Student: The target is the DUF6883 domain-containing protein from Chromatiaceae: MKIPNYSNAVVEARKVADYLLSLKHPEGESKARFFLGWGFSRRRWQLLASALTKHAEENDYSAAIQGKHGTKYVVVGSISAPKGTTPPIKTIWMVDDEEEYPRLITAYPES

The starting nanobody, numbered sequentially along its chain, is: QVQLVESGGGLVQAGGSLTLSCVASGRTDSVAAIGWFRQAPGKEREFVAAINLLDGSTNYADSVKGRFTISRDDAKNTVYLQMNSLKPEETAVYYCAARAAFTPNIRPSLFDYWGQGTQVTVSS

Here is the predicted structure of the unmutated complex.
Amino acid sequence: MKIPNYSNAVVEARKVADYLLSLKHPEGESKARFFLGWGFSRRRWQLLASALTKHAEENDYSAAIQGKHGTKYVVVGSISAPKGTTPPIKTIWMVDDEEEYPRLITAYPES
Amino acid sequence: QVQLVESGGGLVQAGGSLTLSCVASGRTDSVAAIGWFRQAPGKEREFVAAINLLDGSTNYADSVKGRFTISRDDAKNTVYLQMNSLKPEETAVYYCAARAAFTPNIRPSLFDYWGQGTQVTVSS
Repeated sequence: MKIPNYSNAVVEARKVADYLLSLKHPEGESKARFFLGWGFSRRRWQLLASALTKHAEENDYSAAIQGKHGTKYVVVGSISAPKGTTPPIKTIWMVDDEEEYPRLITAYPES
Repeated sequence: QVQLVESGGGLVQAGGSLTLSCVASGRTDSVAAIGWFRQAPGKEREFVAAINLLDGSTNYADSVKGRFTISRDDAKNTVYLQMNSLKPEETAVYYCAARAAFTPNIRPSLFDYWGQGTQVTVSS
């Protein structure tokens, strides 16, 4: 099964440009080393955002974790990187009970 | 920290044309889409048109397709709405809005930055 309403998924600019692609973010730096190393860039942050939405479209979720205000979905699968590699990654999405679309929480390599 | 300033509103006869402008300033590199919404008295704010700043693709409300055109000038950080064949029911305040998120979703709540609005009045 795919995450619900994946065609309307939301990837915020600050999540990508200021976290997943930022070596200066204290909690995101290790993730940024991977994404930057695979050829993604802050200047073209939307290319990573597009690849992350495609990751959720093309792969079934492996876990759904019900919380107090919504459900987190875990998606595992390969991402097509600018350098031509297809590394495996995990993406985490939140669907709040009050909202009907997934928004990206984080992404990182699947070891 | 994106500021949007609309201009070009005014009074126009039914069947006439008007061009709205929206100038963006500040941290515009985080903006993924710019769009136009409108609100007539006593009605909810409704989507009019949007342009994706990555690929230039456009989206229009069905009620304006073929009559309105959204376009951009990246050198000026400006988005235009050309409105042709205007109808009296299109009298409204028109708002420019910017979305700092990658998504096809046009919900107003996803637009992070809004202009002050510009009045368009279409007389019979």

Tutor: All the structures and binding outcomes we discuss come from computation, and none has been measured.

Student: The first mutant is S30->L/P104->R. In CDR1, S30 grazes the target's A13 and W45, and in CDR3, P104 grazes its S7, N8 and A9. What happens?

Tutor: The pair is predicted to strengthen binding, so it becomes the parent sequence. L30 rests against the target's A13, and R104 forms a salt bridge with its E57. Two marginal positions gain definite contacts, and either could account for the improvement.

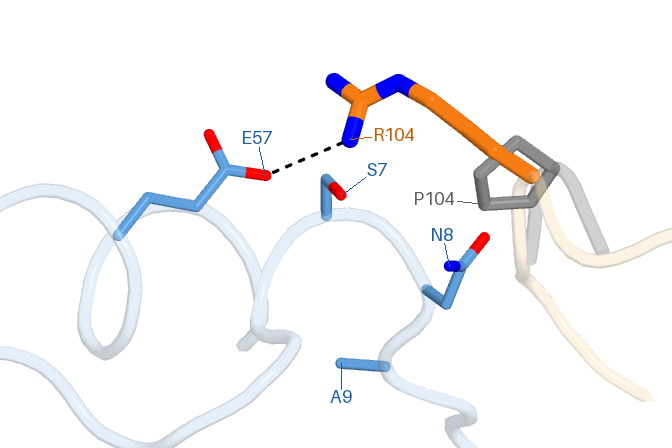
P104->R beside S7, N8, A9 and E57, with the old side chain in gray, the new one in orange and target residues in blue. Dashes in these pictures mark polar contacts in a single prediction; only those that persist from model to model count as bonds in the text.

Student: What about A100->K/R104->S? A100 in CDR3 shares a backbone hydrogen bond with the target's A13, and R104 has that salt bridge.

Tutor: Predicted binding is about the same, and the parent stays. Both interactions disappear, as does a salt bridge from the binder's R27 to the target's D18, while L30 gains packing on the target's W45. That may compensate, but the bridge to E57 appears dispensable here.

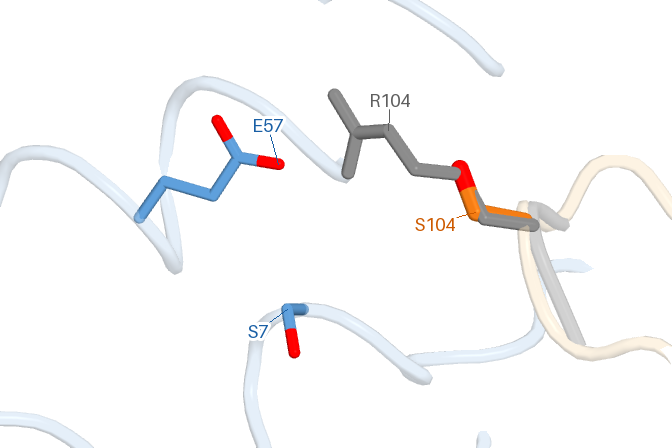
R104->S, shown with the target's S7 and E57.

Student: And A100->V/F102->Y? Besides A100's bond to A13, this involves F102 in CDR3, which bonds backbone to backbone with the target's V11 and lies against its W45, Q46, A49, S50 and T53.

Tutor: No real change in binding is predicted, so neither swap is kept. Both backbone bonds survive. Y102 retains most of the ring's packing and adds a hydrogen bond to S50, while the binder's R107 leaves the target's Y101. A new hydrogen bond may bring little when it merely replaces one to water.

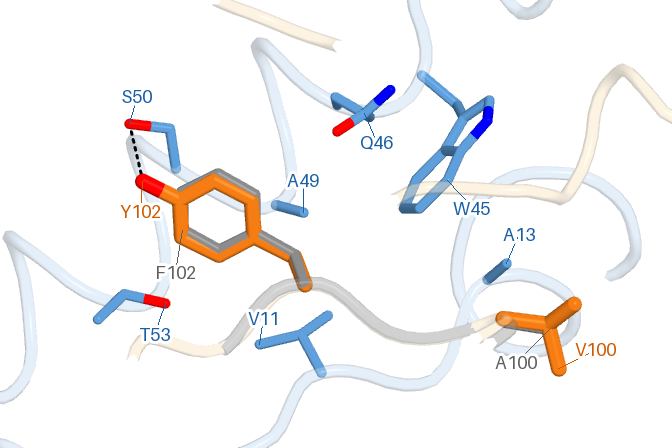
F102->Y and A100->V among the target's V11, A13, W45, Q46, A49, S50 and T53.

Student: How does V31->A/F102->E fare? V31 in CDR1 only brushes the target's Q46, whereas F102 covers the helix from W45 to T53.

Tutor: It comes out level in predicted binding, and we keep the parent. A31 remains peripheral. E102 holds the V11 backbone bond, packs on A49 and S50, and hydrogen-bonds to Q46, as the binder's A32 and N52 now do too. These polar contacts may offset losing the ring and the salt bridge from R27 to the target's D18.

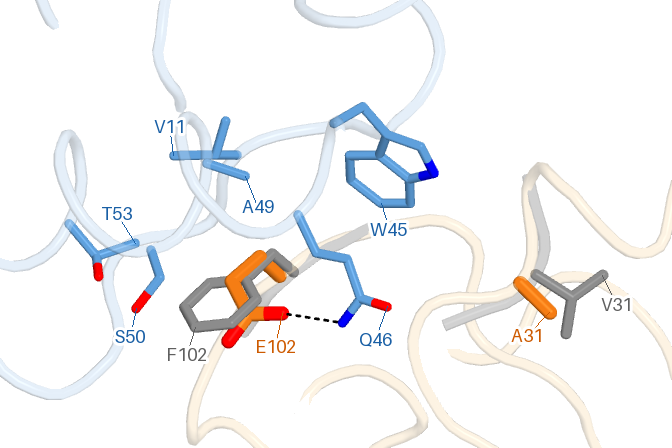
F102->E and V31->A with the target's V11, W45, Q46, A49, S50 and T53.

Student: Take R104->P/R107->G. R104 pairs with the target's E57. R107, also in CDR3, packs on the target's Y101 and holds its E99 through a salt bridge and a hydrogen bond to the backbone.

Tutor: This is predicted to leave binding roughly unchanged, so the parent stands. P104 settles on the target's T53, G107 has no lasting contact, and the binder's N105 gains a bond to the backbone of the target's S7. The contacts don't explain why losing two salt bridges costs so little.

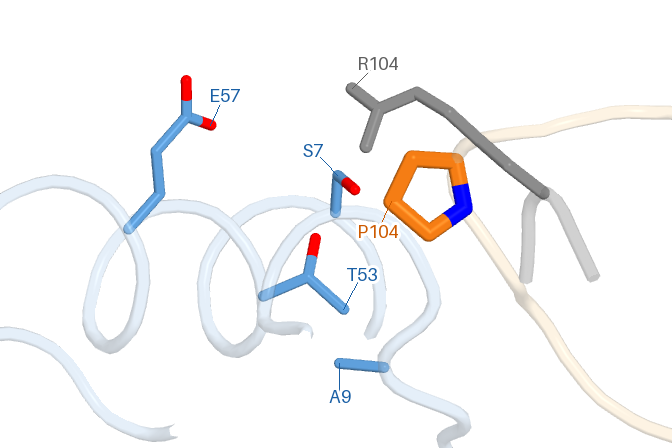
R104->P near the target's S7, A9, T53 and E57.

Student: What follows from A32->Y/R104->F? A32 in CDR1 sits against the target's W45, and R104 again starts out paired with E57.

Tutor: Binding is predicted to weaken sharply, and the mutant is dropped. Y32 touches the target's W45 and Q46, and F104 its T53, but the binder's T103, N105 and R107 lose their packing on V10, N8 and Y101, respectively. Earlier mutants tolerated losing the E57 bridge, so I suspect that one or both bulky rings disturb how the loops sit.

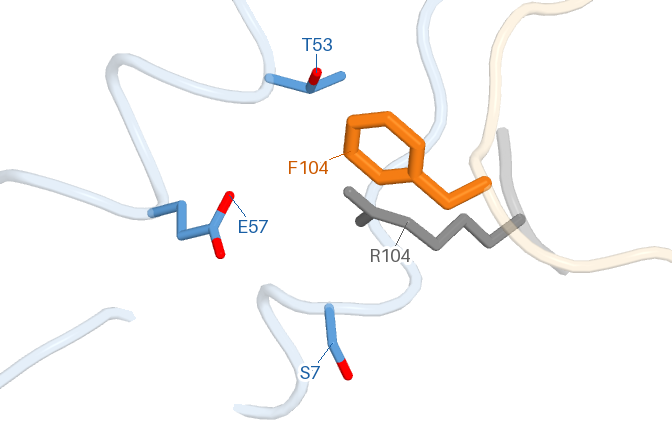
R104->F alongside the target's S7, T53 and E57.

Student: Next is A101->Y/T103->S, in CDR3. A101 skims the target's V10 to A13 and W45. T103 hydrogen-bonds to the backbone of its A9 and packs on V10.

Tutor: These swaps are predicted to weaken binding and are left behind. S103 keeps the hydrogen bond but loses the V10 packing, probably because it lacks threonine's methyl group. The new tyrosine reaches V10, while the binder's L110 loses touch with it. Either the missing methyl or crowding by the ring could be responsible.

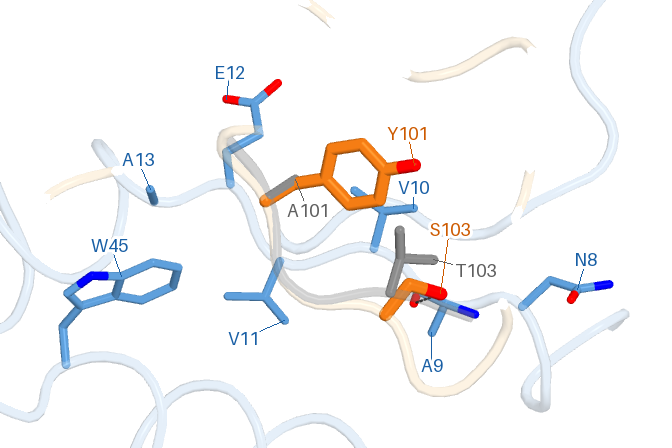
A101->Y and T103->S beside the target's N8 to A13 and W45.

Student: Consider F102->M/T103->P. F102 has its V11 bond and helix contacts, and T103 engages the target's A9 and V10.

Tutor: A large loss of binding is predicted, so the parent remains. M102 keeps the V11 bond and packs on W45 and A49, but P103 hardly reaches A9, and contacts farther along CDR3 fall away. Proline has neither a hydroxyl nor a backbone NH to donate a hydrogen bond. Since position 102 has tolerated other residues, proline is the likelier cause.

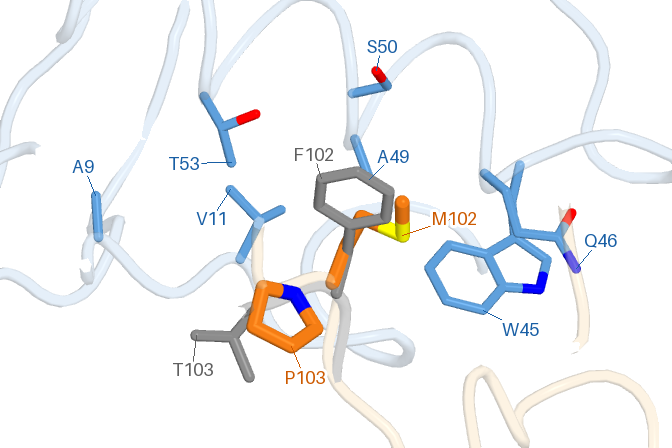
F102->M and T103->P with the target's A9, V11, W45, Q46, A49, S50 and T53.

Student: What does L110->F/Y113->R do? Both lie late in CDR3, where L110 packs on the target's V10 and Y101, and Y113 hydrogen-bonds to its R14.

Tutor: It is predicted to weaken binding, and we set it aside. F110 touches the same two residues, but neighboring T103 and R107 lose their packing on them. R113 makes no stable contact. The larger ring may displace its neighbors, and an arginine near the target's R14 may be repelled.

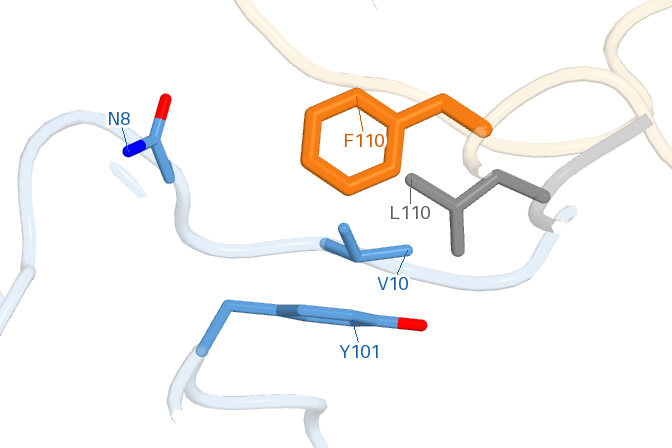
L110->F next to the target's N8, V10 and Y101.

Student: How about L30->T/F102->Y? L30 leans on the target's A13, and F102 on its W45 to T53 helix.

Tutor: Weaker binding is predicted, so again the parent is unchanged. T30 still touches A13, and Y102 again bonds to S50. That tyrosine made no clear difference alongside A100->V, which points toward T30. Its short side chain may cover A13 less well, though the swap never appears alone.

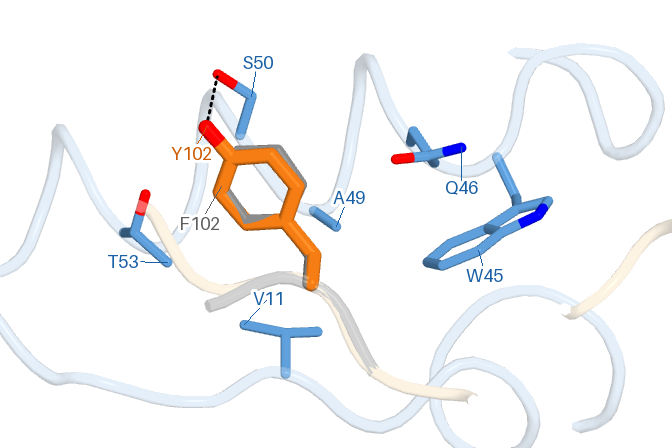
F102->Y against the target's V11, W45, Q46, A49, S50 and T53.

Student: Now F102->V/N105->V. F102 has the contacts we know, and N105 in CDR3 rests on the target's N8.

Tutor: This mutant is predicted to strengthen binding and takes over as the parent sequence. V102 preserves the V11 bond and packs on the target's W45, Q46 and A49. V105 touches both N8 and the target's Y101, to which the binder's R107 adds a hydrogen bond. Valine favors an extended backbone, which may suit pairing with the V11 strand, while V105 offers a nonpolar surface to the tyrosine. Their shares can't be separated.

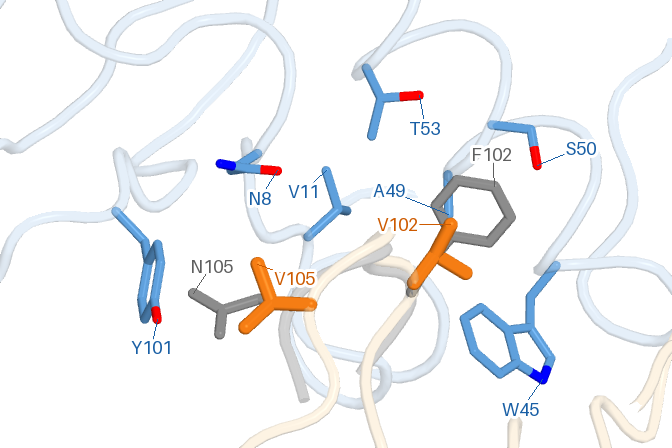
F102->V and N105->V with the target's N8, V11, W45, A49, S50, T53 and Y101.

Student: From that parent, what about V31->A/A101->V? V31 brushes the target's Q46, and A101 lightly touches its V10 to A13.

Tutor: The combination is predicted to weaken binding and isn't retained. A31 stays marginal, while V101 packs on the target's V10 and E12. V31->A was tolerated in an earlier pair, and both mutants that enlarge A101 fare worse. I infer that extra bulk there hinders the close approach of the backbones.

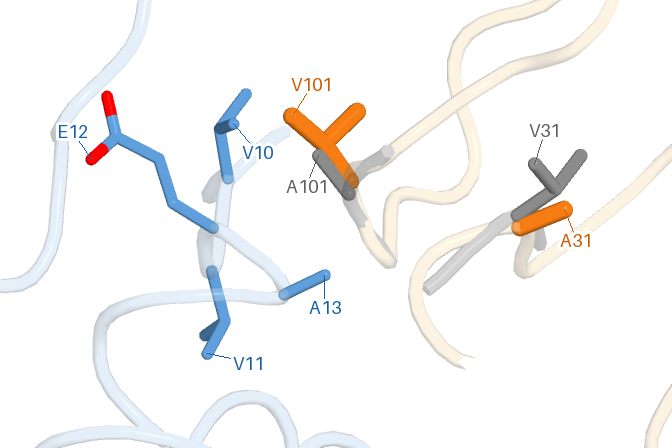
A101->V and V31->A, shown with the target's V10, V11, E12 and A13.

Student: And R104->L/R107->L? Here R104 bonds to the backbone of the target's S7 as well as pairing with E57, while R107 both packs on and hydrogen-bonds to its Y101.

Tutor: Predicted binding weakens, so both arginines stay. The leucines only graze the target, and their side chains cannot replace the hydrogen bonds. Removing both arginines was tolerated in the previous parent, so their value may depend on the surrounding loop or on what replaces them.

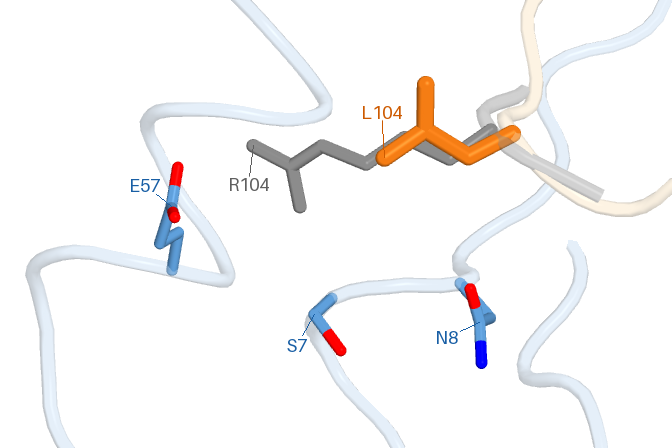
R104->L near the target's S7, N8 and E57.

Student: What happens with L30->R/I106->L? L30 now packs on the target's A13 and R14, and I106 in CDR3 has no consistent target contact.

Tutor: Together they are predicted to strengthen binding, giving a new parent sequence. R30 lies along the target's A13 and A17 and forms a salt bridge with D18, despite coming close to the positive R42. Arginine plausibly suits this spot by combining a nonpolar stem with a charged tip. L106 still makes no steady contact, though it could influence the loop's shape.

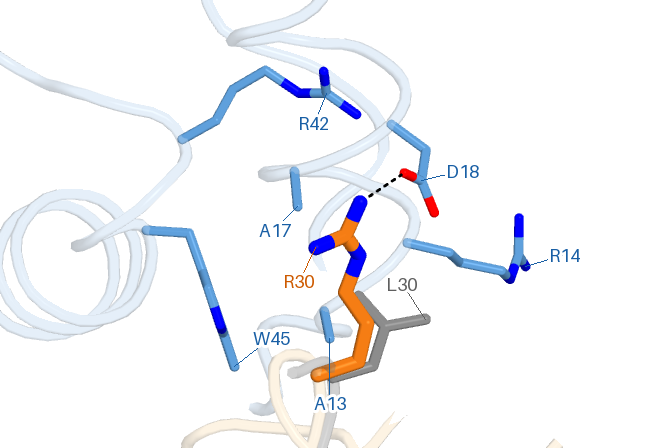
L30->R among the target's A13, R14, A17, D18, R42 and W45.

Student: Then T103->L/R107->A? T103 holds the target's A9 backbone and V10, and R107 holds its Y101.

Tutor: That is predicted to weaken binding greatly, and it is discarded. L103 still packs on V10 but loses the A9 hydrogen bond, and A107 loses hold of the target. Both losses may matter, but the result fits the idea that position 103 needs a hydroxyl as well as nonpolar contact.

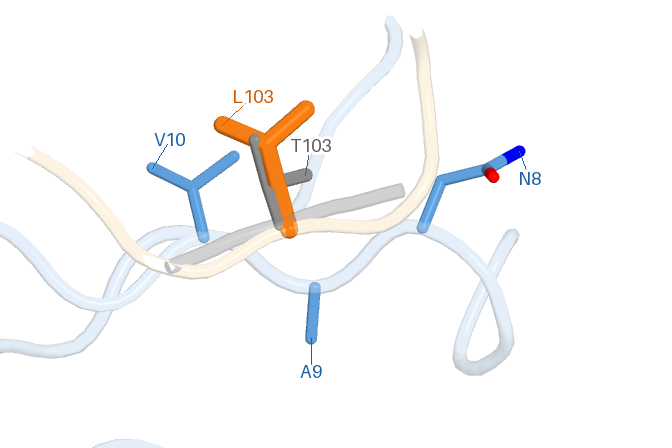
T103->L beside the target's N8, A9 and V10.

Student: Where does A100->Y/V105->F land? A100 has its backbone bond to the target's A13, and V105 sits on its N8 and Y101.

Tutor: Below the parent in predicted binding, so it isn't carried forward. Y100 loses the A13 bond, while F105 keeps the same partners as valine. New links from the binder's T103 to the target's N8 and from R107 to E99 don't make up the difference. Lysine at 100 lost that bond without a net penalty, so crowding by either ring may also contribute.

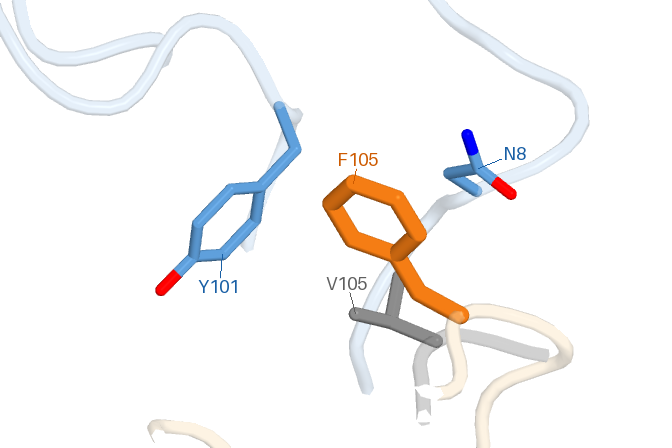
V105->F with the target's N8 and Y101.

Student: What about R30->K/V102->L? R30 touches the target's A13, A17 and D18, close to R42. V102 bonds to its V11 and packs on W45 and A49.

Tutor: Although conservative, these swaps are predicted to weaken binding, and the parent holds. K30 keeps A13 and the D18 salt bridge but loses A17. L102 keeps the V11 bond and A49 but trades W45 for S50. With charge and backbone pairing preserved, poorer shape matching is a reasonable guess.

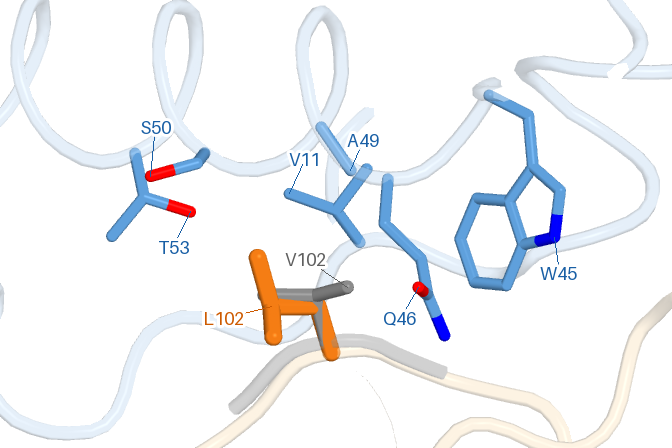
V102->L among the target's V11, W45, Q46, A49, S50 and T53.

Student: And L54->S/T103->F? L54 in CDR2 packs on the target's Q46 and L47, and T103 has its A9 bond and V10 contact.

Tutor: Binding is predicted to weaken severely, and the mutant is not kept. Its placement on the target is too uncertain to describe contacts. Serine would remove nonpolar surface, and phenylalanine would replace a small hydrogen-bonding side chain with a bulky ring, so either could contribute.

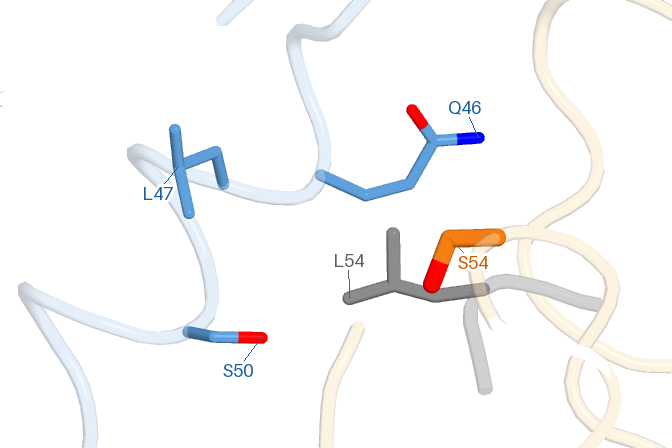
L54->S, shown with the target's Q46, L47 and S50.

Student: Which design is best overall, and what does this target want?

Tutor: The best carries S30->R/F102->V/P104->R/N105->V/I106->L relative to the start. It is predicted to bind far more strongly, with a confidently modelled interface: QVQLVESGGGLVQAGGSLTLSCVASGRTDRVAAIGWFRQAPGKEREFVAAINLLDGSTNYADSVKGRFTISRDDAKNTVYLQMNSLKPEETAVYYCAARAAVTRVLRPSLFDYWGQGTQVTVSS

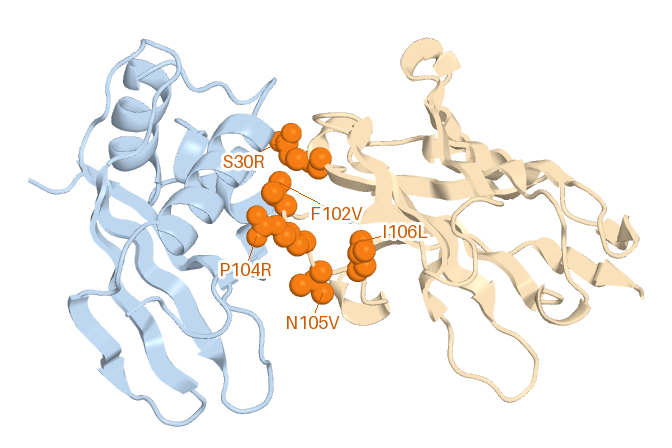
The final complex, with the target in pale blue, the binder in pale orange and side chains that differ from the start as orange spheres.

The predictions favor a CDR3 that follows the target's A9 to A13 stretch, with backbone bonds from binder positions 100 and 102 and a small residue at 101. Threonine at 103 supplies both a hydrogen bond and packing, and every mutant replacing it fares worse, though always with a second swap. Position 102 accepts varied side chains, with valine in the best combination. V105, R107 and L110 gather around the target's Y101, while R104 reaches its E57, a bridge that is not always needed.

In the other loops, the predictions favor arginine at 30, joining R27 at the target's D18, with D29 and a small A32 against its W45, and a nonpolar L54 on its Q46 and L47. They argue against losing the hydroxyl at 103, placing a positive charge at 113, and adding bulky rings at 32, 100, 101, 103, 104, 105 or 110, though each warning rests on paired swaps.